Side-chain requirements of a minibinder against ADP-ribose pyrophosphatase

A glutamate on a short helix of ADP-ribose pyrophosphatase stood out at the binding site, accepting hydrogen bonds from a loop of the 67-residue minibinder. All structures and binding effects reported here were computed, not measured.

Target sequence: MTLRIKPRAASSAIVRNGDRLLLVRRINPPSKDMFAFPGGRAEEGETPDETALRELHEETGIIARRPQLFATYDLPTRDAKGVLTSHYFLSVFTVETDADPLVTVGDDAADAGWYTLAEIRLLPAPESVVECAERLLA

Starting binder sequence: SELEREIREDIAEARDLTRRARDAADFIAKNPGHANIRILKFVLRRLLEQLREVLRRIARRAARLAQ

This is the structural model for those sequences.
């Protein structure tokens, strides 16, 4: 009987400005230099929407409101032997901000930027990010 | 053999990286002065570095196969 890794909760926040979405570039392995929506792991006692808003603020300085669940993803990761190495349940929210929010890059990110769908398709980004961008901007 | 399979997988990866690098280069060429041009150039550089790594791995595996 193999010990089962329980899924950990994570959330991300989609900030849209016109035809662009806010993405951050990760600074730490294993996802170093991958682009994703601001987001991260839930803290003890957090709801998914609280996680999304907190992580958005920590990573970008943006204070947002009215999170709305947009998509969920079940994200197991396995090594070459098929052994489960991590497992996240990701909740992706759209949020509202003031116009032209000021972005200040925080600790877990190397960069933050606003990207069109054409650009997102060129970036190293998870399938979930590209799928969400296709749904919002295509 | 296993080595032959690994080389085939590496070749497929190299083809994918080449296509992605060409798409990025074409976008950059067609959109001079684009706001994100610096980040897109960074992405292109990273794709080319990854391609070099894959090509080196193919060369090592091909040399082992020729023994």
């Amino acid at each position: 009987m193999t010990l089962r890794i329980k899924p950990r909760a994570a959330s991300s926040a989609i900030v849209r400005n016109g035809d662009r979405l806010l993405l951050v570039r990760r600074i730490n392995p294993p996802s170093k230099d991958m682009f994703a929506f601001p987001g991260g792991r839930a803290e003890e006692g957090e709801t998914p929407d609280e996680t999304a808003l907190r992580e958005l603020h920590e990573e970008t300085g943006i204070i947002a409101r009215r999170p709305q669940l947009f998509a969920t993803y079940d994200l197991p990761t396995r090594d070459a032997k098929g052994v489960l190495t991590s497992h996240y349940f990701l909740s992706v929210f759209t949020v509202e901000t003031d116009a032209d929010p000021l972005v200040t890059v925080g600790d877990d990110a190397a960069d933050a930027g606003w990207y069109t769908l054409a650009e997102i398709r060129l970036l190293p980004a998870p399938e979930s990010v590209v799928e969400c961008a296709e749904r919002l901007l295509a | 053999s296993e080595l032959e399979r690994e080389i085939r997988e590496d070749i497929a990866e190299a083809r994918d990286l080449t296509r992605r690098a060409r798409d990025a280069a074409d976008f950059i060429a067609k959109n001079p002065g684009h706001a994100n041009i610096r980040i897109l150039k960074f992405v292109l550089r990273r794709l080319l570095e990854q391609l070099r790594e894959v090509l080196r791995r193919i060369a090592r595996r091909a040399a082992r196969l020729a023994q």

That glutamate, Glu119, was held by binder His34 and Asn36, in the loop between the binder's two helices. Asn36 also bonded to the backbone of target Trp114 and lay against Tyr115. From the first helix, binder Phe27 rested on target Glu119 and Leu122. Along the second, binder Ile39 met target Phe35 and Tyr115, Leu40 met Leu122, and Val43 met Pro124. Binder Phe42 touched target Asp33, with which binder Arg46 formed a salt bridge.

Mutant 1. The Gln67 to Ser mutant was expected to bind about as tightly as the starting design. Neither residue made steady contact with the target from this position at the binder's C-terminus, so exchanging one polar side chain for another probably mattered little. The starting design remained the best so far.

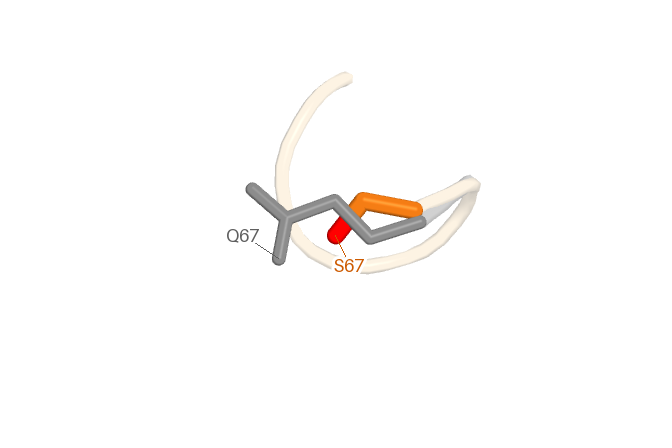
Gln67 to Ser, with the old binder laid onto the new pose and no target residue near enough to draw; close-ups show old side chains in gray, new ones in orange and target residues in blue. Only one of the repeated predictions is pictured each time, with dashes for its possible hydrogen bonds; some don't hold up in repeat predictions, and the text doesn't count them.

Mutant 2. Changing Ile39 to Tyr made predicted binding much weaker. On the binder's second helix, isoleucine had fitted against the rings of target Phe35 and Tyr115, whereas the mutant could not be placed on the target with confidence. A long, rigid phenol was probably too large for this space, and Ile39 was kept.

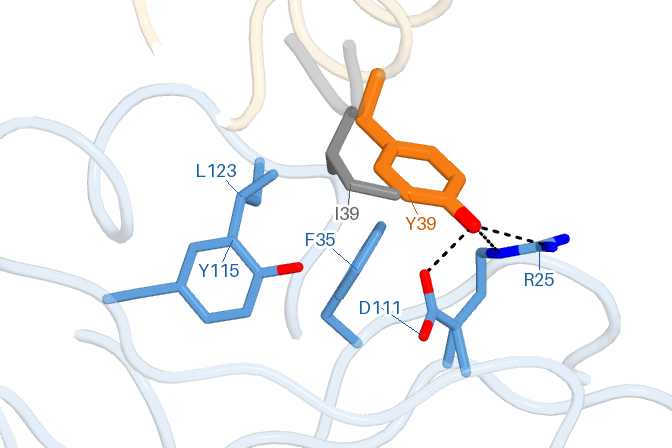
Ile39 to Tyr, shown with target Arg25, Phe35, Asp111, Tyr115 and Leu123.

Mutant 3. For Phe27 to His, the computed verdict was an impaired binder. Phenylalanine had reached from the first helix to cover target Leu122 and Glu119, and histidine gave no reliable model of the complex. Its smaller, more polar ring was likely a poorer partner for the leucine. The mutation was dropped.

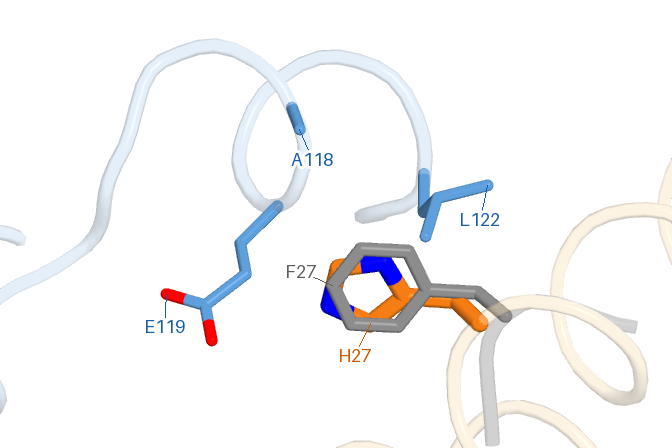
Phe27 to His, shown with target Ala118, Glu119 and Leu122.

Mutant 4. With Phe42 to His, the binder appeared in the model to bind about as tightly as before. Phenylalanine on the second helix had lain against target Asp33, while histidine only grazed Asp33 and Arg25. A nonpolar ring seemed to contribute little beside these charged residues. With no gain, Phe42 stayed.

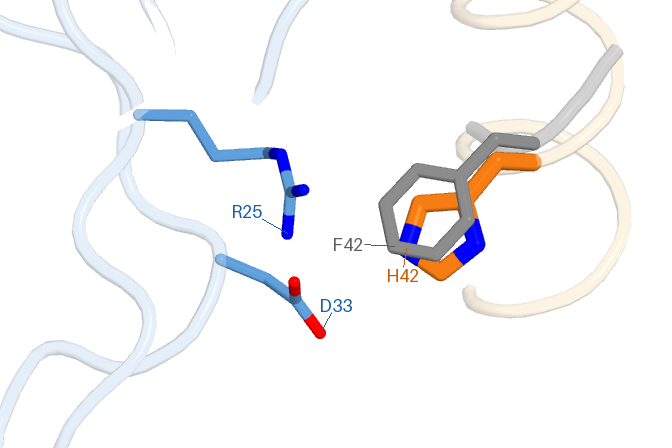
Phe42 to His, shown with target Arg25 and Asp33.

Mutant 5. When Ile39 to Val was applied, the predicted hold on the target was essentially unchanged. Valine preserved the packing against target Phe35 and Tyr115. It is one carbon shorter than isoleucine but likewise branches at the beta carbon, next to the backbone, so the useful bulk may lie close to the helix. The starting design remained the reference.

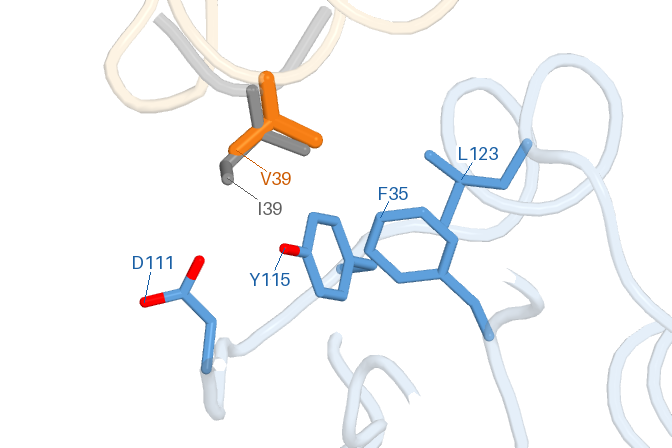
Ile39 to Val, shown with target Phe35, Asp111, Tyr115 and Leu123.

Mutant 6. The Leu40 to Tyr mutant was expected to bind far more weakly than the best design so far. Leucine, on the second helix, had made a nonpolar contact with target Leu122, and with tyrosine the binder's position became uncertain. The larger, flat side chain may have been unable to fit against the target helix. Leu40 was retained.

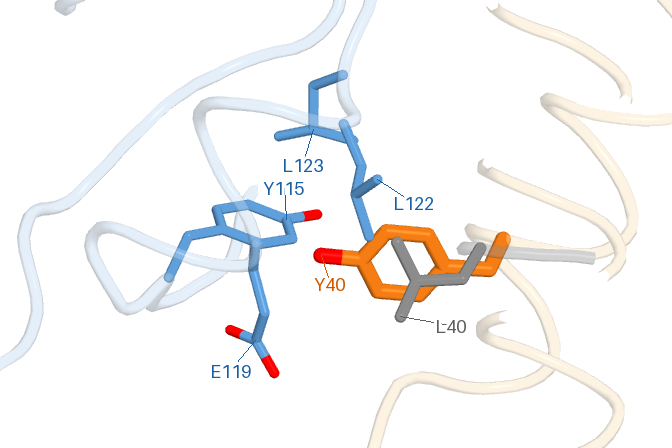
Leu40 to Tyr, shown with target Tyr115, Glu119, Leu122 and Leu123.

Mutant 7. Changing Ile39 to Ala caused a large drop in predicted binding, and the mutation was discarded. No dependable bound structure emerged. Alanine's methyl group probably fell short of target Phe35 and Tyr115, which both isoleucine and valine had reached. Together with the tyrosine result, this suggested a narrow range of acceptable sizes.

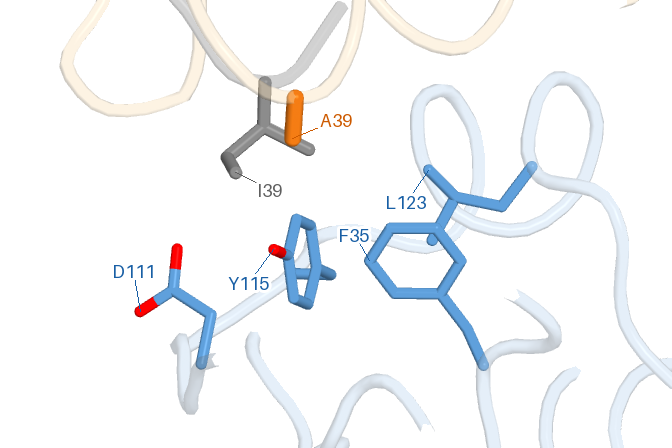
Ile39 to Ala, shown with target Phe35, Asp111, Tyr115 and Leu123.

Mutant 8. For Phe27 to Val, the calculation indicated a severely impaired binder. The ring's contacts with target Glu119 and Leu122 gave way to an unresolved binding arrangement. Valine is nonpolar but short, which suggested that this position needed reach and surface area as well as hydrophobicity. Phe27 stayed.

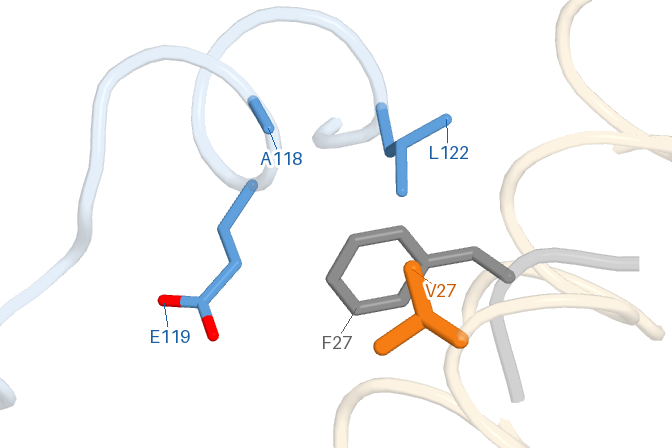
Phe27 to Val, shown with target Ala118, Glu119 and Leu122.

Mutant 9. With His34 to Tyr, predicted binding was much less tight. Histidine in the binder's loop had both touched and hydrogen-bonded to target Glu119, but the mutant could not be positioned reliably. Tyrosine can also donate a hydrogen bond, although its hydroxyl lies farther from the backbone and may have overshot the carboxylate. It was not adopted.

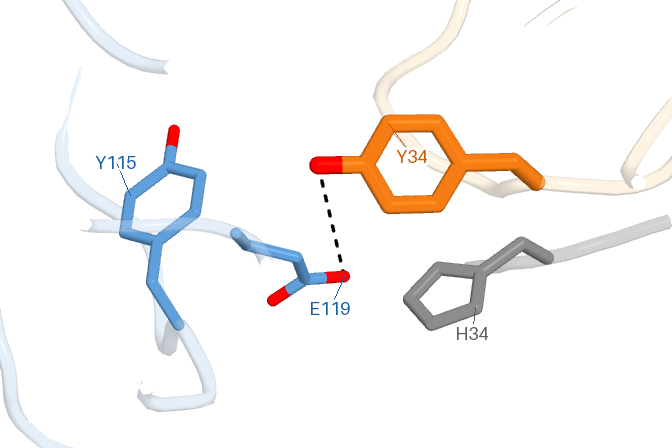
His34 to Tyr, shown with target Tyr115 and Glu119.

Mutant 10. When Ile39 to Lys was applied, the modelled association weakened, and the complex was again poorly defined. A flexible, unbranched chain probably could not reproduce isoleucine's compact fit against target Phe35 and Tyr115, and any burial of its charge would have been costly. The mutation was set aside.

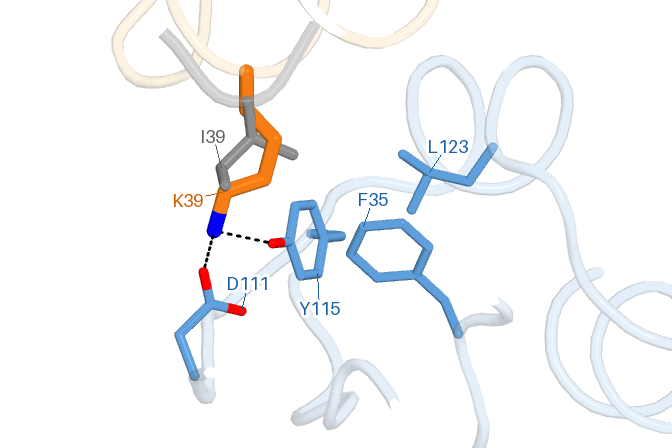
Ile39 to Lys, shown with target Phe35, Asp111, Tyr115 and Leu123.

Mutant 11. The Leu40 to Gln mutant was expected to bind more weakly than the best design so far. The binder adopted a different pose, in which glutamine only brushed target Phe89 and the former contact with Leu122 was gone. A polar amide was presumably a poor substitute for the nonpolar packing that had helped to seat the binder. Leu40 was kept.

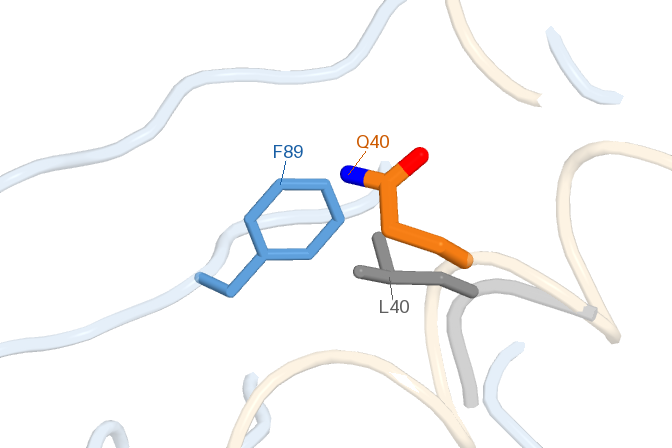
Leu40 to Gln, with the old binder laid onto the new pose and target Phe89 drawn.

Mutant 12. Changing Asn36 to Lys made predicted binding weaker. Lysine kept this loop position's hydrogen bond to the target Trp114 backbone and its contact with Tyr115, and it replaced the hydrogen bond to Glu119 with a salt bridge. However, its positive charge lay near target Arg20, while binder Phe27 lost contact with target Glu119 and binder Ile39 with target Phe35. Repulsion and looser packing probably outweighed the salt bridge, and Asn36 was retained.

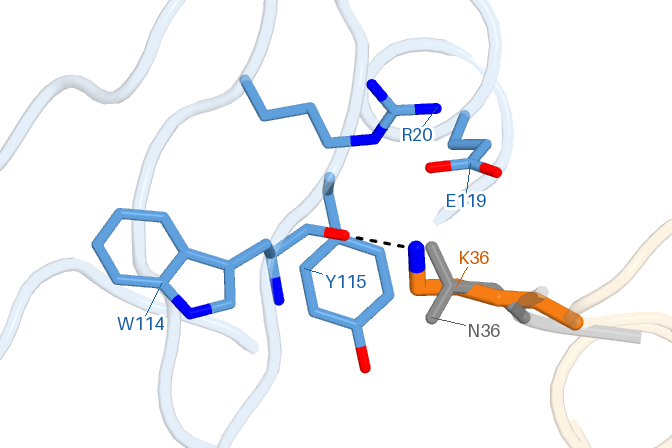
Asn36 to Lys, shown with target Arg20, Trp114, Tyr115 and Glu119.

Mutant 13. For Phe27 to Gln, the computed verdict was a greatly impaired binder, and the mutation was rejected. No trustworthy placement on the target was obtained. Glutamine has length but lacks the broad nonpolar face that had covered target Leu122 and Glu119. Histidine, the only replacement with a ring, had cost the least, consistent with a preference for a flat, hydrophobic group.

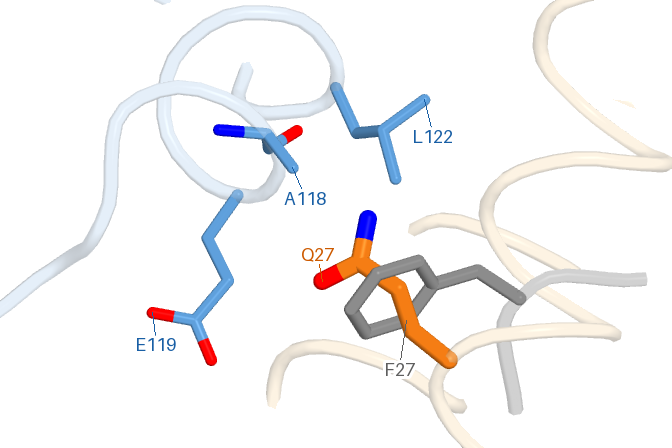
Phe27 to Gln, shown with target Ala118, Glu119 and Leu122.

Mutant 14. With Leu40 to Glu, the binder appeared in the calculation to bind far less tightly, and its location on the target was uncertain. A carboxylate is ill suited to replace leucine against target Leu122 and may also have been repelled by the nearby Glu119. This could explain why it fared worse than the similarly shaped but neutral glutamine. The starting design was still the best so far.

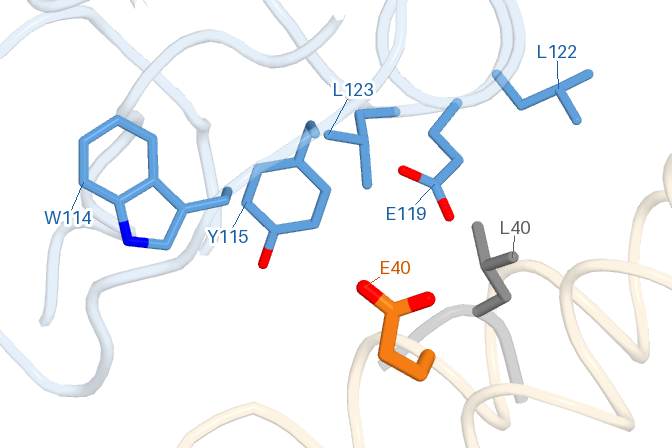
Leu40 to Glu, shown with target Trp114, Tyr115, Glu119, Leu122 and Leu123.

Mutant 15. When Leu47 to Tyr was applied, predicted binding strengthened greatly. Leucine, farther along the second helix, had made no lasting contact with the target. Tyrosine packed against target Pro124 and hydrogen-bonded to the backbone of Leu122. Aromatic rings pack well on proline, and backbone carbonyls at the end of a helix are often free to accept a hydroxyl's hydrogen bond, so both features probably helped. This mutant became the best design so far.

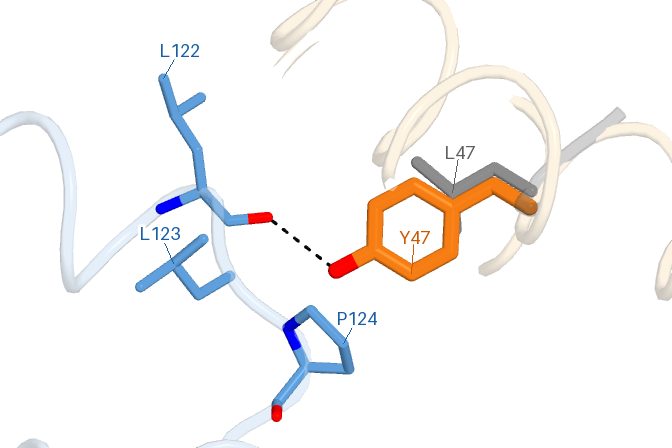
Leu47 to Tyr, shown with target Leu122, Leu123 and Pro124.

Mutant 16. The Ile39 to Thr mutant, which also carried Tyr47, was expected to bind about as tightly as the best design so far. Threonine maintained the contacts with target Phe35 and Tyr115 despite its hydroxyl. Because it shares the beta branch of isoleucine and valine, shape seemed more important here than a wholly nonpolar surface. It offered no advantage, and Ile39 stayed.

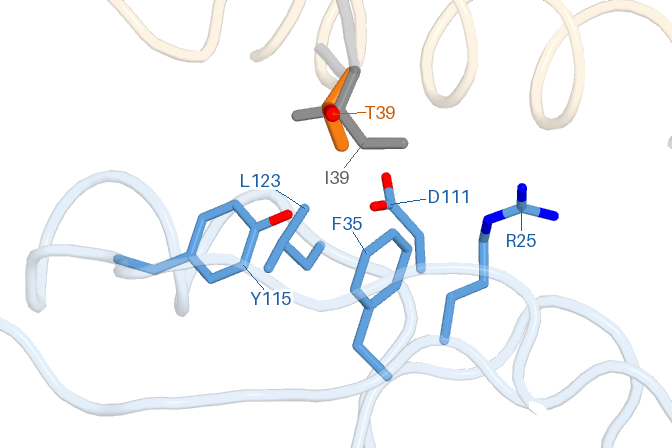
Ile39 to Thr, shown with target Arg25, Phe35, Asp111, Tyr115 and Leu123.

Mutant 17. Changing His34 to Asn made predicted binding tighter. Asparagine kept the hydrogen bond to target Glu119 but gave up histidine's packing against it, so the contacts alone did not explain the gain. A compact donor may have suited this loop better, which would also fit the result with bulky tyrosine. Asn34 joined Tyr47 in the best design so far.

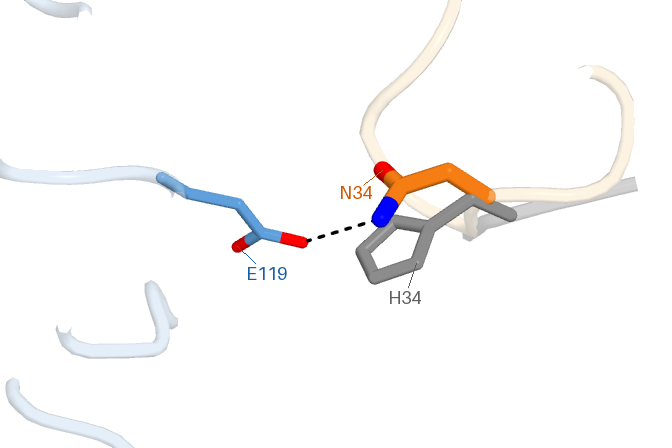
His34 to Asn, shown with target Glu119.

Mutant 18. For Phe42 to Arg, the computed verdict was a roughly equivalent binder. In the best design so far, phenylalanine lay against target Arg25 and Asp33. Arginine instead formed a salt bridge with target Asp111 but brought its charge close to Arg25. Attraction and repulsion may have cancelled at a position that had already tolerated histidine. Phe42 was kept.

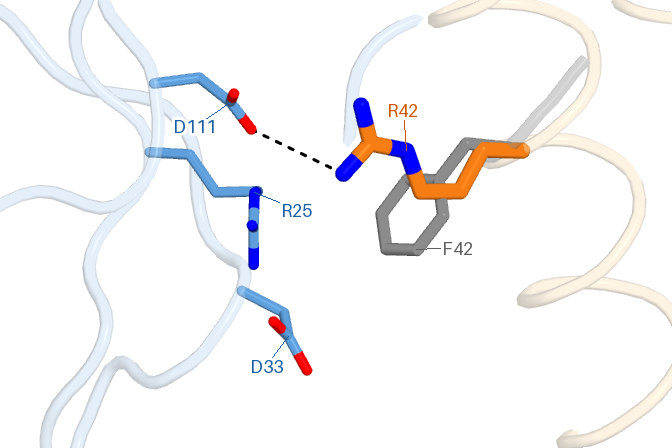
Phe42 to Arg, shown with target Arg25, Asp33 and Asp111.

The best design overall was mutant 17, which carried Leu47 to Tyr and His34 to Asn. It was predicted to bind far more tightly than the starting design, and its interface was modelled with confidence. The other original contacts persisted, with binder Phe42 also reaching target Arg25 and binder Val43 also reaching target Phe35 and Leu123.

Final binder sequence: SELEREIREDIAEARDLTRRARDAADFIAKNPGNANIRILKFVLRRYLEQLREVLRRIARRAARLAQ

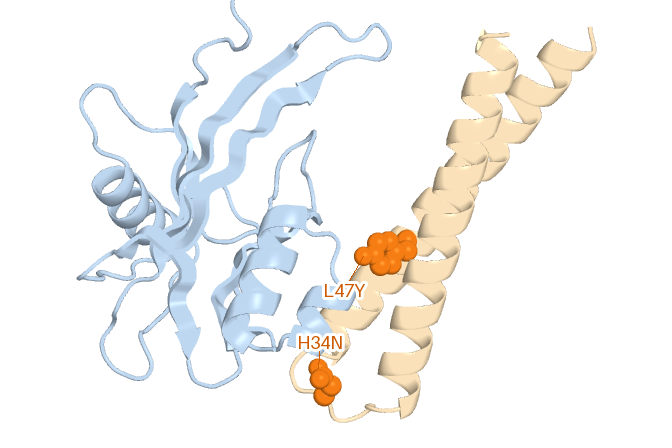
The whole final complex, with the target in pale blue, the binder in pale orange and the side chains that differ from the start as orange spheres.

Taken together, the predictions favored a closely fitted hydrophobic core. Target Leu122 was best covered by phenylalanine at binder position 27 and leucine at position 40. Smaller or polar residues were unfavorable at 27, as were bulky, polar or acidic ones at 40. Target Phe35 and Tyr115 called for a beta-branched residue at binder position 39, where isoleucine, valine and threonine all served but alanine, tyrosine and lysine did not. Tyrosine at binder position 47 gave the largest predicted gain, engaging target Pro124 and the Leu122 backbone.

Around target Glu119, the predictions favored compact, neutral hydrogen-bond donors, with asparagine at binder positions 34 and 36. They argued against tyrosine at 34 and against lysine at 36, whose charge approached target Arg20. Binder positions 42 and 67 tolerated the mutations tried, while Val43 and Arg46 contacted the target but were not varied. Neither added salt bridge improved predicted binding, and each came with a like charge nearby, so the modelled site favored shape and well-placed hydrogen bonds over extra charge.